Designing a minibinder against ZraR

The starting design is a helical minibinder of 63 residues that lies along a largely helical face of the transcriptional regulatory protein ZraR from Candidatus Brocadiales. All structures and effects on binding here are computed predictions, plausible but not measured.

Target sequence: MNEKVLVIDDTEIIVSLFKRFLLRQGYDISTAYSYHGAMAKMGNIEFDLVLTDIDLGEDKSGIDILKEVKRTNPACPVILCTGNPDILTMSEARRIGAYDCMYKPVNLETLSHRINSALGNKTVSDIL

Starting binder: SEELRRLMYRLLSELSPEDREEVQRLFAEKGVVDDSIFARLTPDDIVELVEEFKEILARRRRQ

This is the structural model for those sequences.
């Protein structure tokens, strides 16, 4: 059974790219483009990981998604993405409960490794 | 690989100039494309991805 991953970004072209890349790695990908779209998906599916951009182009943000995931499914790791390092440092992201925070531009191989780590797969040294 | 990158840019060149510029602008602002993506995708994946871009862009114009 493939792990279920929710990918959230308000830019549909970027979501399409992330989805295609991650599908090839064997994940079961769902997508959302807004806070409310993400809430609808999480109401119907229990996800193993959530990947969200912080800036969703609206009043609600990826931080609000993180808070809701930790309230309803605290074991589910959340990875944040941001193009603005002034908003949140890695240390601050972890303090508020994120598993990881990635700064754009996103290297997709690095993202894949971060997702594997969050899902509790074997360490990178075991993969070699 | 270089061949898949060439395929992607060839398919992107078939978009209208306005749509091609929008995709290029989004890639530059979001910074997602690098050579490692092409190591994991197939030519069919690239074709389908660009078709998805076309559908997204067409929908945005109808708004």
């Amino acid at each position: 059974m493939n792990e279920k991953v929710l990918v959230i970004d308000d830019t549909e072209i970027i979501v399409s790219l992330f989805k295609r890349f991650l599908l090839r790695q064997g994940y079961d990908i769902s997508t959302a483009y807004s806070y409310h779209g993400a809430m609808a998906k999480m109401g119907n599916i229990e996800f193993d990981l959530v990947l969200t951009d912080i800036d969703l182009g609206e009043d609600k943000s990826g931080i609000d998604i993180l808070k809701e995931v930790k309230r309803t499914n605290p074991a589910c790791p959340v990875i944040l993405c941001t193009g603005n390092p002034d908003i949140l440092t890695m240390s601050e992201a972890r303090r508020i409960g994120a598993y990881d925070c990635m700064y754009k531009p996103v290297n997709l191989e690095t993202l894949s490794h971060r997702i594997n780590s969050a899902l509790g797969n074997k360490t990178v040294s075991d993969i070699l | 690989s270089e061949e898949l990158r060439r395929l992607m840019y060839r398919l992107l060149s078939e978009l209208s100039p306005e749509d091609r510029e929008e995709v290029q602008r989004l890639f530059a602002e979001k910074g997602v494309v690098d050579d490692s993506i092409f190591a994991r995708l197939t030519p069919d994946d690239i074709v389908e991805l660009v078709e998805e871009f076309k559908e997204i862009l067409a929908r945005r114009r109808r708004q």

The binder's second and fourth helices and the stretch between them cover a nonpolar strip formed by target Ile13, Ile14, Leu17, Phe18, Phe21 and Leu108. Alongside it, acidic residues of the fourth helix pair with target Arg20 and Arg24. This design is our first lead, and each trial mutates the current lead.

Which way does binding move if we change leucine 26 to glutamine?

Result: Neither way, by prediction. In the second helix, glutamine keeps leucine's contact with target Thr11 but leaves Ile13. Binder Phe27 picks up that contact, perhaps compensating.

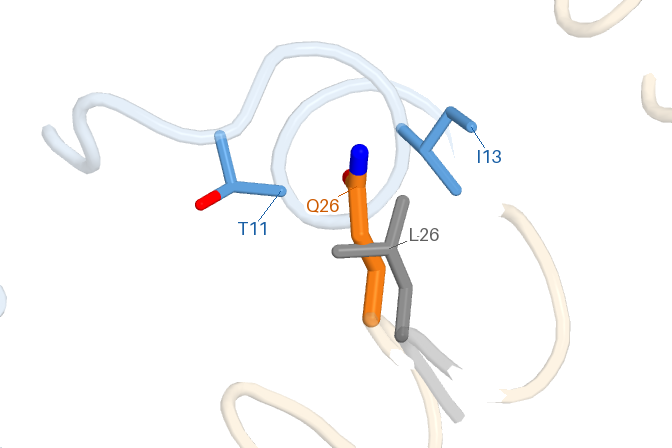
Leucine 26 to glutamine beside Thr11 and Ile13, with the old side chain gray, the new one orange and target residues blue. Throughout, dashed lines are the polar contacts of just the one model drawn; the description keeps to bonds found in a majority of the models.

Does isoleucine 56 to tryptophan gain or lose affinity?

Result: It is predicted to lose affinity. Isoleucine in the fourth helix rests against target Glu12 and Ile13, whereas tryptophan only grazes Glu12, and binder Leu57 also leaves Ile13. The large ring probably fits poorly here.

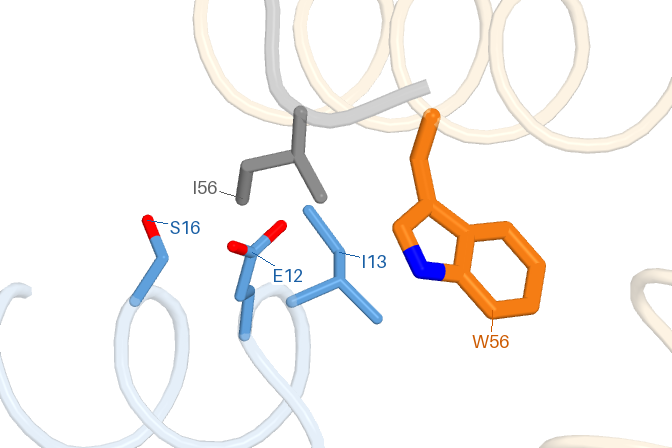
Isoleucine 56 to tryptophan, with target Glu12, Ile13 and Ser16.

Could leucine 49 to glutamate give a tighter hold?

Result: No, the modelled hold is looser. This fourth-helix leucine covers target Ser16 and Leu17. Glutamate adds hydrogen bonds to both and a salt bridge to target Arg20, while binder Lys30, Val32 and Glu52 lose contacts. Burying a charge likely costs more than the new bonds repay.

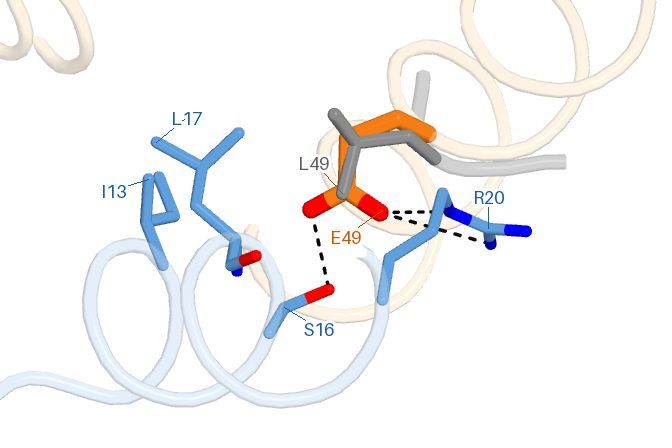
Leucine 49 to glutamate, with target Ser16, Leu17 and Arg20.

Does arginine 40 to serine cost affinity?

Result: No, predicted affinity is preserved. The loop arginine lies against target Phe21, hydrogen-bonds to Gln25 and pairs with Glu109. Serine keeps only the hydrogen bond, so the rest seems dispensable in this design. With no gain, arginine stays.

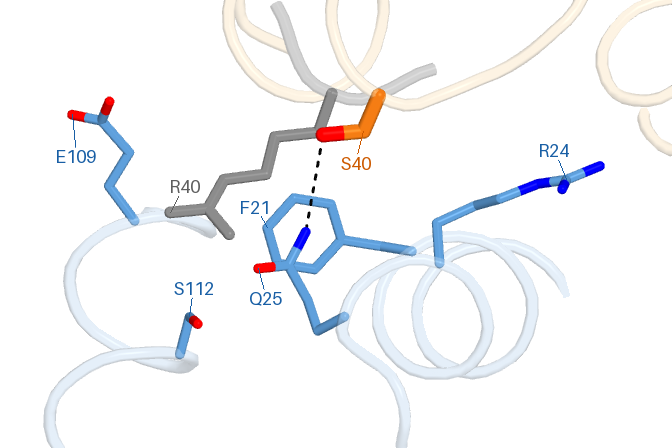
Arginine 40 to serine, with target Phe21, Gln25 and Glu109.

Which binds more strongly, the leucine 41 to phenylalanine variant or the current lead?

Result: Neither; they are computed to be about equivalent. The loop leucine touches target Arg20, and the ring also reaches Leu17, Phe21 and Arg24. A broader contact need not make a better design.

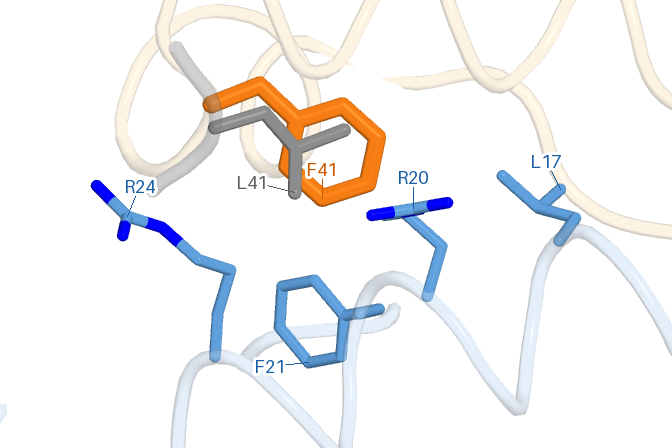
Leucine 41 to phenylalanine, with target Leu17, Arg20, Phe21 and Arg24.

Should lysine 30 to alanine go forward?

Result: It is optional, with predicted binding unaffected, and the lead stands. This second-helix lysine touches target Ile14 and pairs with Asp9, but sits near the target's positive Lys104. Alanine keeps the Ile14 contact and removes both attraction and repulsion, which may cancel. Binder Glu29 now pairs with Lys104.

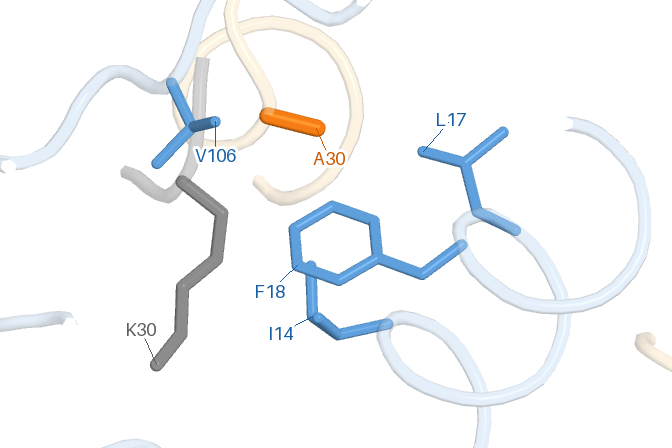
Lysine 30 to alanine, with the old binder overlaid on the new pose near target Ile14, Leu17, Phe18 and Val106.

In which direction does lysine 30 to asparagine move binding?

Result: Upward in the prediction, and this becomes the current lead. Asparagine keeps the contact with target Ile14, gives up Asp9 and hydrogen-bonds to Lys104, although binder Gly31 loses its backbone bond to target Val106. Since alanine brings no gain, the benefit probably comes from engaging Lys104, beyond simply removing a charge.

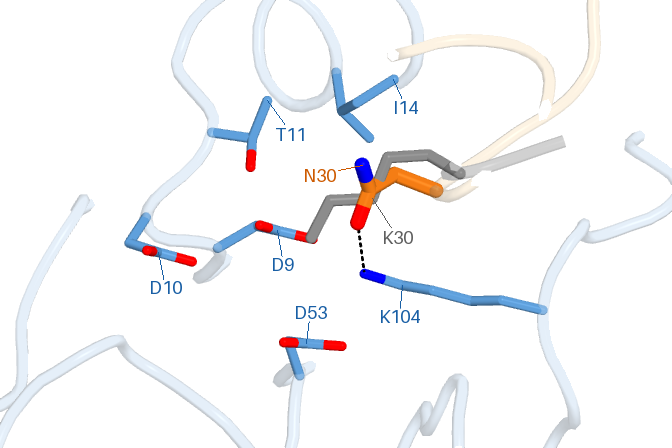
Lysine 30 to asparagine, with target Asp9, Ile14 and Lys104.

Is affinity gained or lost with phenylalanine 38 to alanine?

Result: A large loss is predicted. Neither side chain at this third-helix position makes lasting contact with the target, yet binder Leu41 leaves target Arg24 and binder Asp45 loses its salt bridge to target Arg20. The ring may support the binder's own fold.

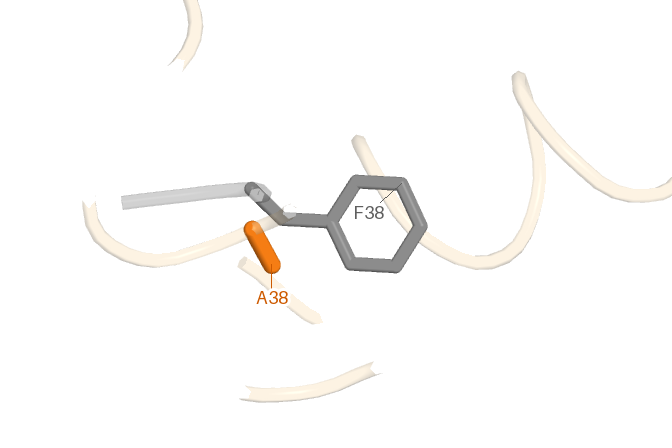
Phenylalanine 38 to alanine, with no target residue near enough to show.

Might arginine 40 to valine tighten the hold?

Result: No, the expected hold is far looser. Valine touches target Phe21, Leu108 and Glu109 but forms neither of arginine's polar bonds, and binder Asn30 lets go of target Lys104. Losing the bond to target Gln25, which serine keeps, may matter, as may the wider shift in contacts.

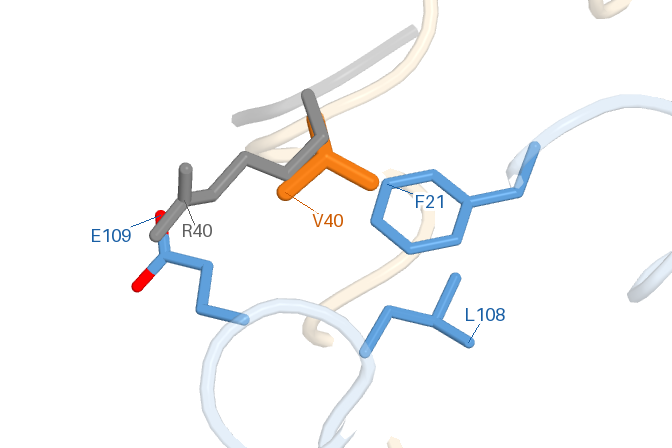
Arginine 40 to valine, with the old binder overlaid on the new pose near target Phe21, Leu108 and Glu109.

Does aspartate 35 to glycine lose affinity?

Result: No, computed affinity holds. Neither residue engages the target steadily from this spot in the third helix. Binder Asp34 and Ser36 gain hydrogen bonds to target Asn107 and Leu108 respectively, without evident benefit.

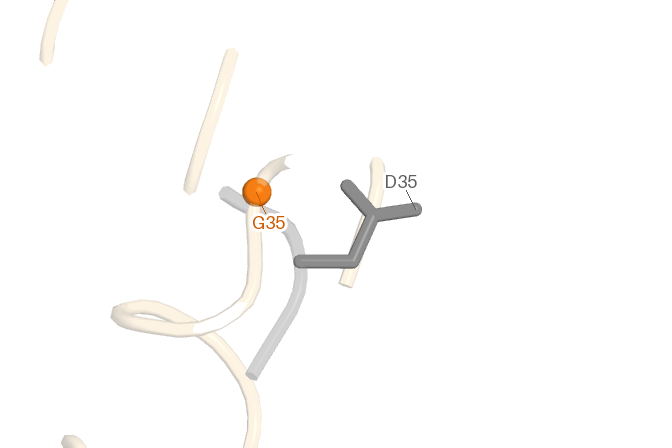
Aspartate 35 to glycine, with no target residue close enough to draw.

Which is stronger, the arginine 40 to glutamine variant or the current lead?

Result: The lead is predicted to bind more strongly. Glutamine keeps the contacts with target Phe21 and Gln25 but loses the Glu109 salt bridge. Serine loses that too without penalty, albeit in the earlier lead, so the contacts do not fully explain this outcome.

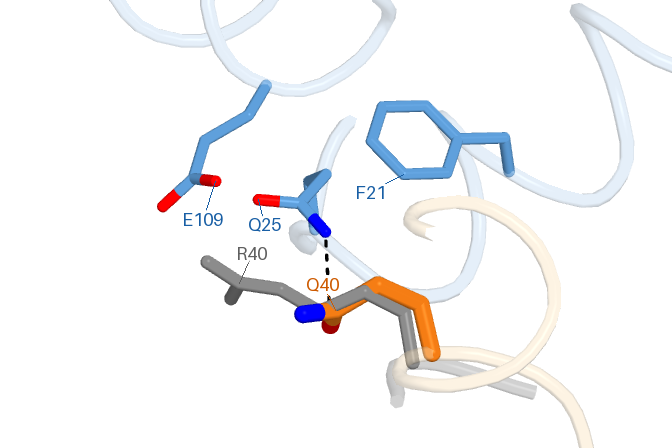
Arginine 40 to glutamine, with target Phe21, Gln25 and Glu109.

Should we carry phenylalanine 53 to leucine forward?

Result: No; it is expected to undermine binding. Both side chains reach target Ile13 from the fourth helix, but the salt bridge between binder Asp45 and target Arg20 disappears. The smaller leucine may seat the helix less well.

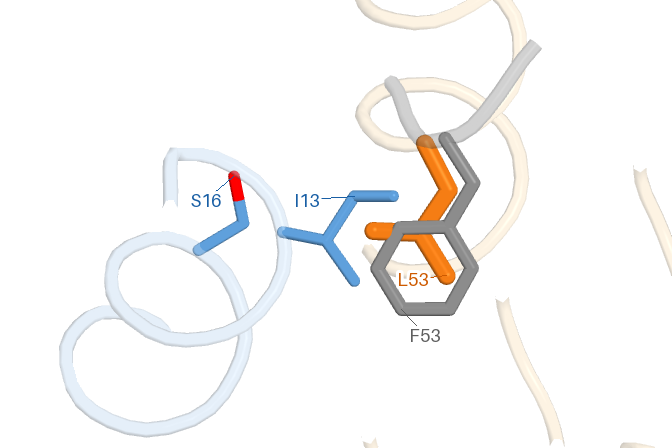
Phenylalanine 53 to leucine, with target Ile13 and Ser16.

Which way does valine 33 to arginine shift binding?

Result: No shift is predicted. The loop valine only brushes target Leu17 and arginine finds no stable partner on the target, so the position seems peripheral.

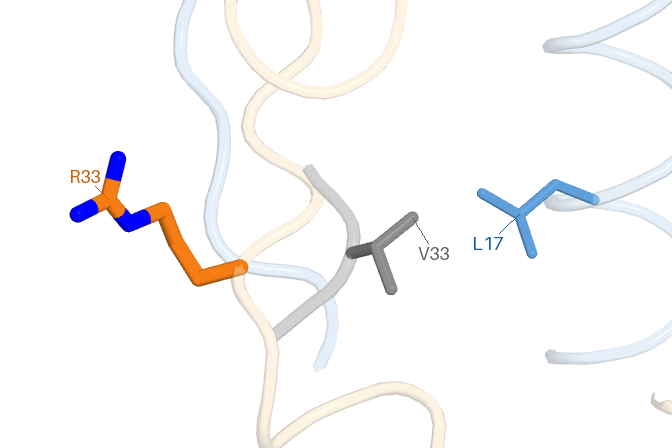
Valine 33 to arginine, with target Leu17.

Does asparagine 30 to histidine gain or lose affinity?

Result: Neither, as modelled, so asparagine stays. Histidine likewise touches target Ile14 and hydrogen-bonds to Lys104, and it adds a backbone bond to Val106. The tie supports the idea that a hydrogen-bond partner for Lys104 is what counts.

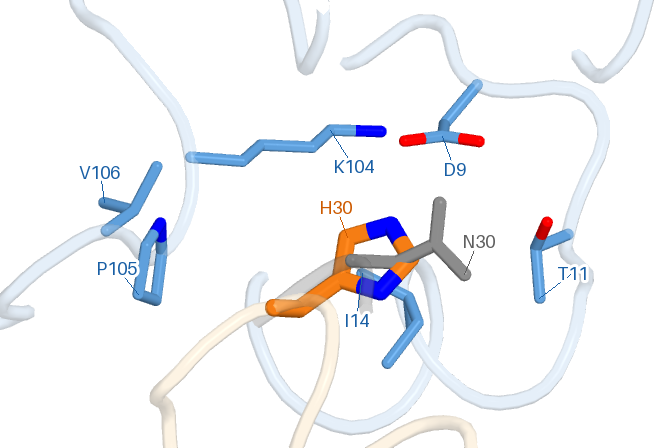
Asparagine 30 to histidine, with target Ile14, Lys104 and Val106.

Could glycine 31 to isoleucine give a tighter hold?

Result: Yes, a far tighter predicted hold, and this becomes the current lead. The loop glycine hardly meets target Pro105 and Val106, whereas isoleucine settles against Leu17 and Phe18. Binder Val32 also gains a backbone hydrogen bond to target Val106. Covering nonpolar surface and anchoring the loop probably both help.

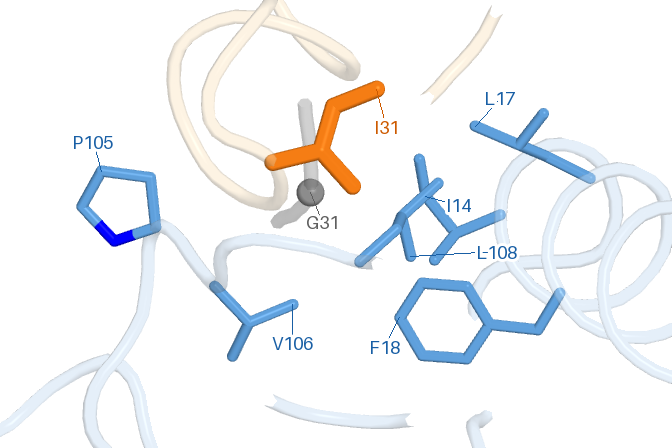
Glycine 31 to isoleucine, with target Leu17, Phe18, Pro105 and Val106.

Is affinity lost with proline 43 to leucine?

Result: No, it is predicted to stay similar, and proline remains. Neither residue at this fourth-helix position keeps contact with the target, which likely explains the indifference.

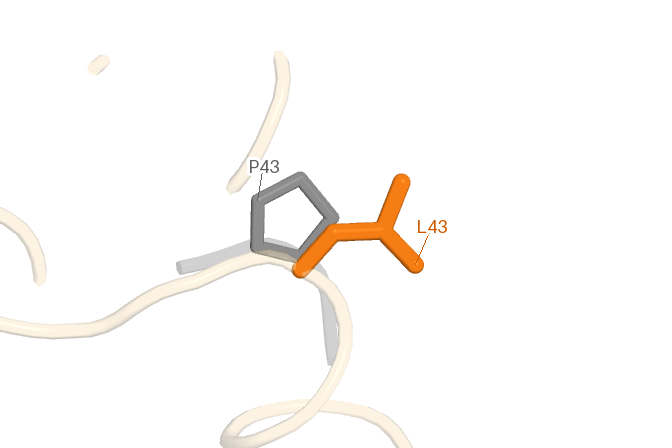
Proline 43 to leucine, with no target residue near enough to appear.

The best design carries two mutations, lysine 30 to asparagine and glycine 31 to isoleucine. Its interface is confidently modelled, and it is predicted to bind far better than the start.

Final binder: SEELRRLMYRLLSELSPEDREEVQRLFAENIVVDDSIFARLTPDDIVELVEEFKEILARRRRQ

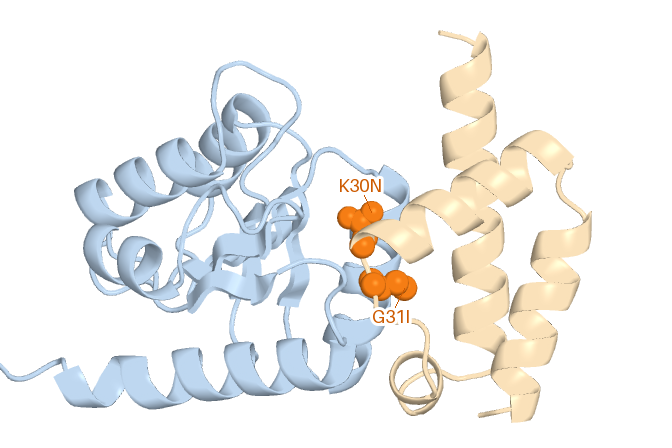
The final complex, with the target pale blue, the binder pale orange and the side chains of binder Asn30 and Ile31 as orange spheres.

So what does this target want? The predictions favor a nonpolar side chain such as isoleucine at binder position 31, against target Leu17 and Phe18, and asparagine or histidine at 30 to hydrogen-bond with target Lys104. They favor keeping binder Leu49, Phe53 and Ile56 over target Leu17 and Ile13, with binder Phe38 as likely internal support. Binder Asp45, Glu48 and Glu52 pair with the target's arginines, though no trial tests them directly. At binder position 40, arginine serves, and serine is tolerated in the starting design.

The predictions argue against valine or glutamine at 40, a negative charge at 49, a bulky ring at 56, and trimming the aromatic side chains at 38 or 53.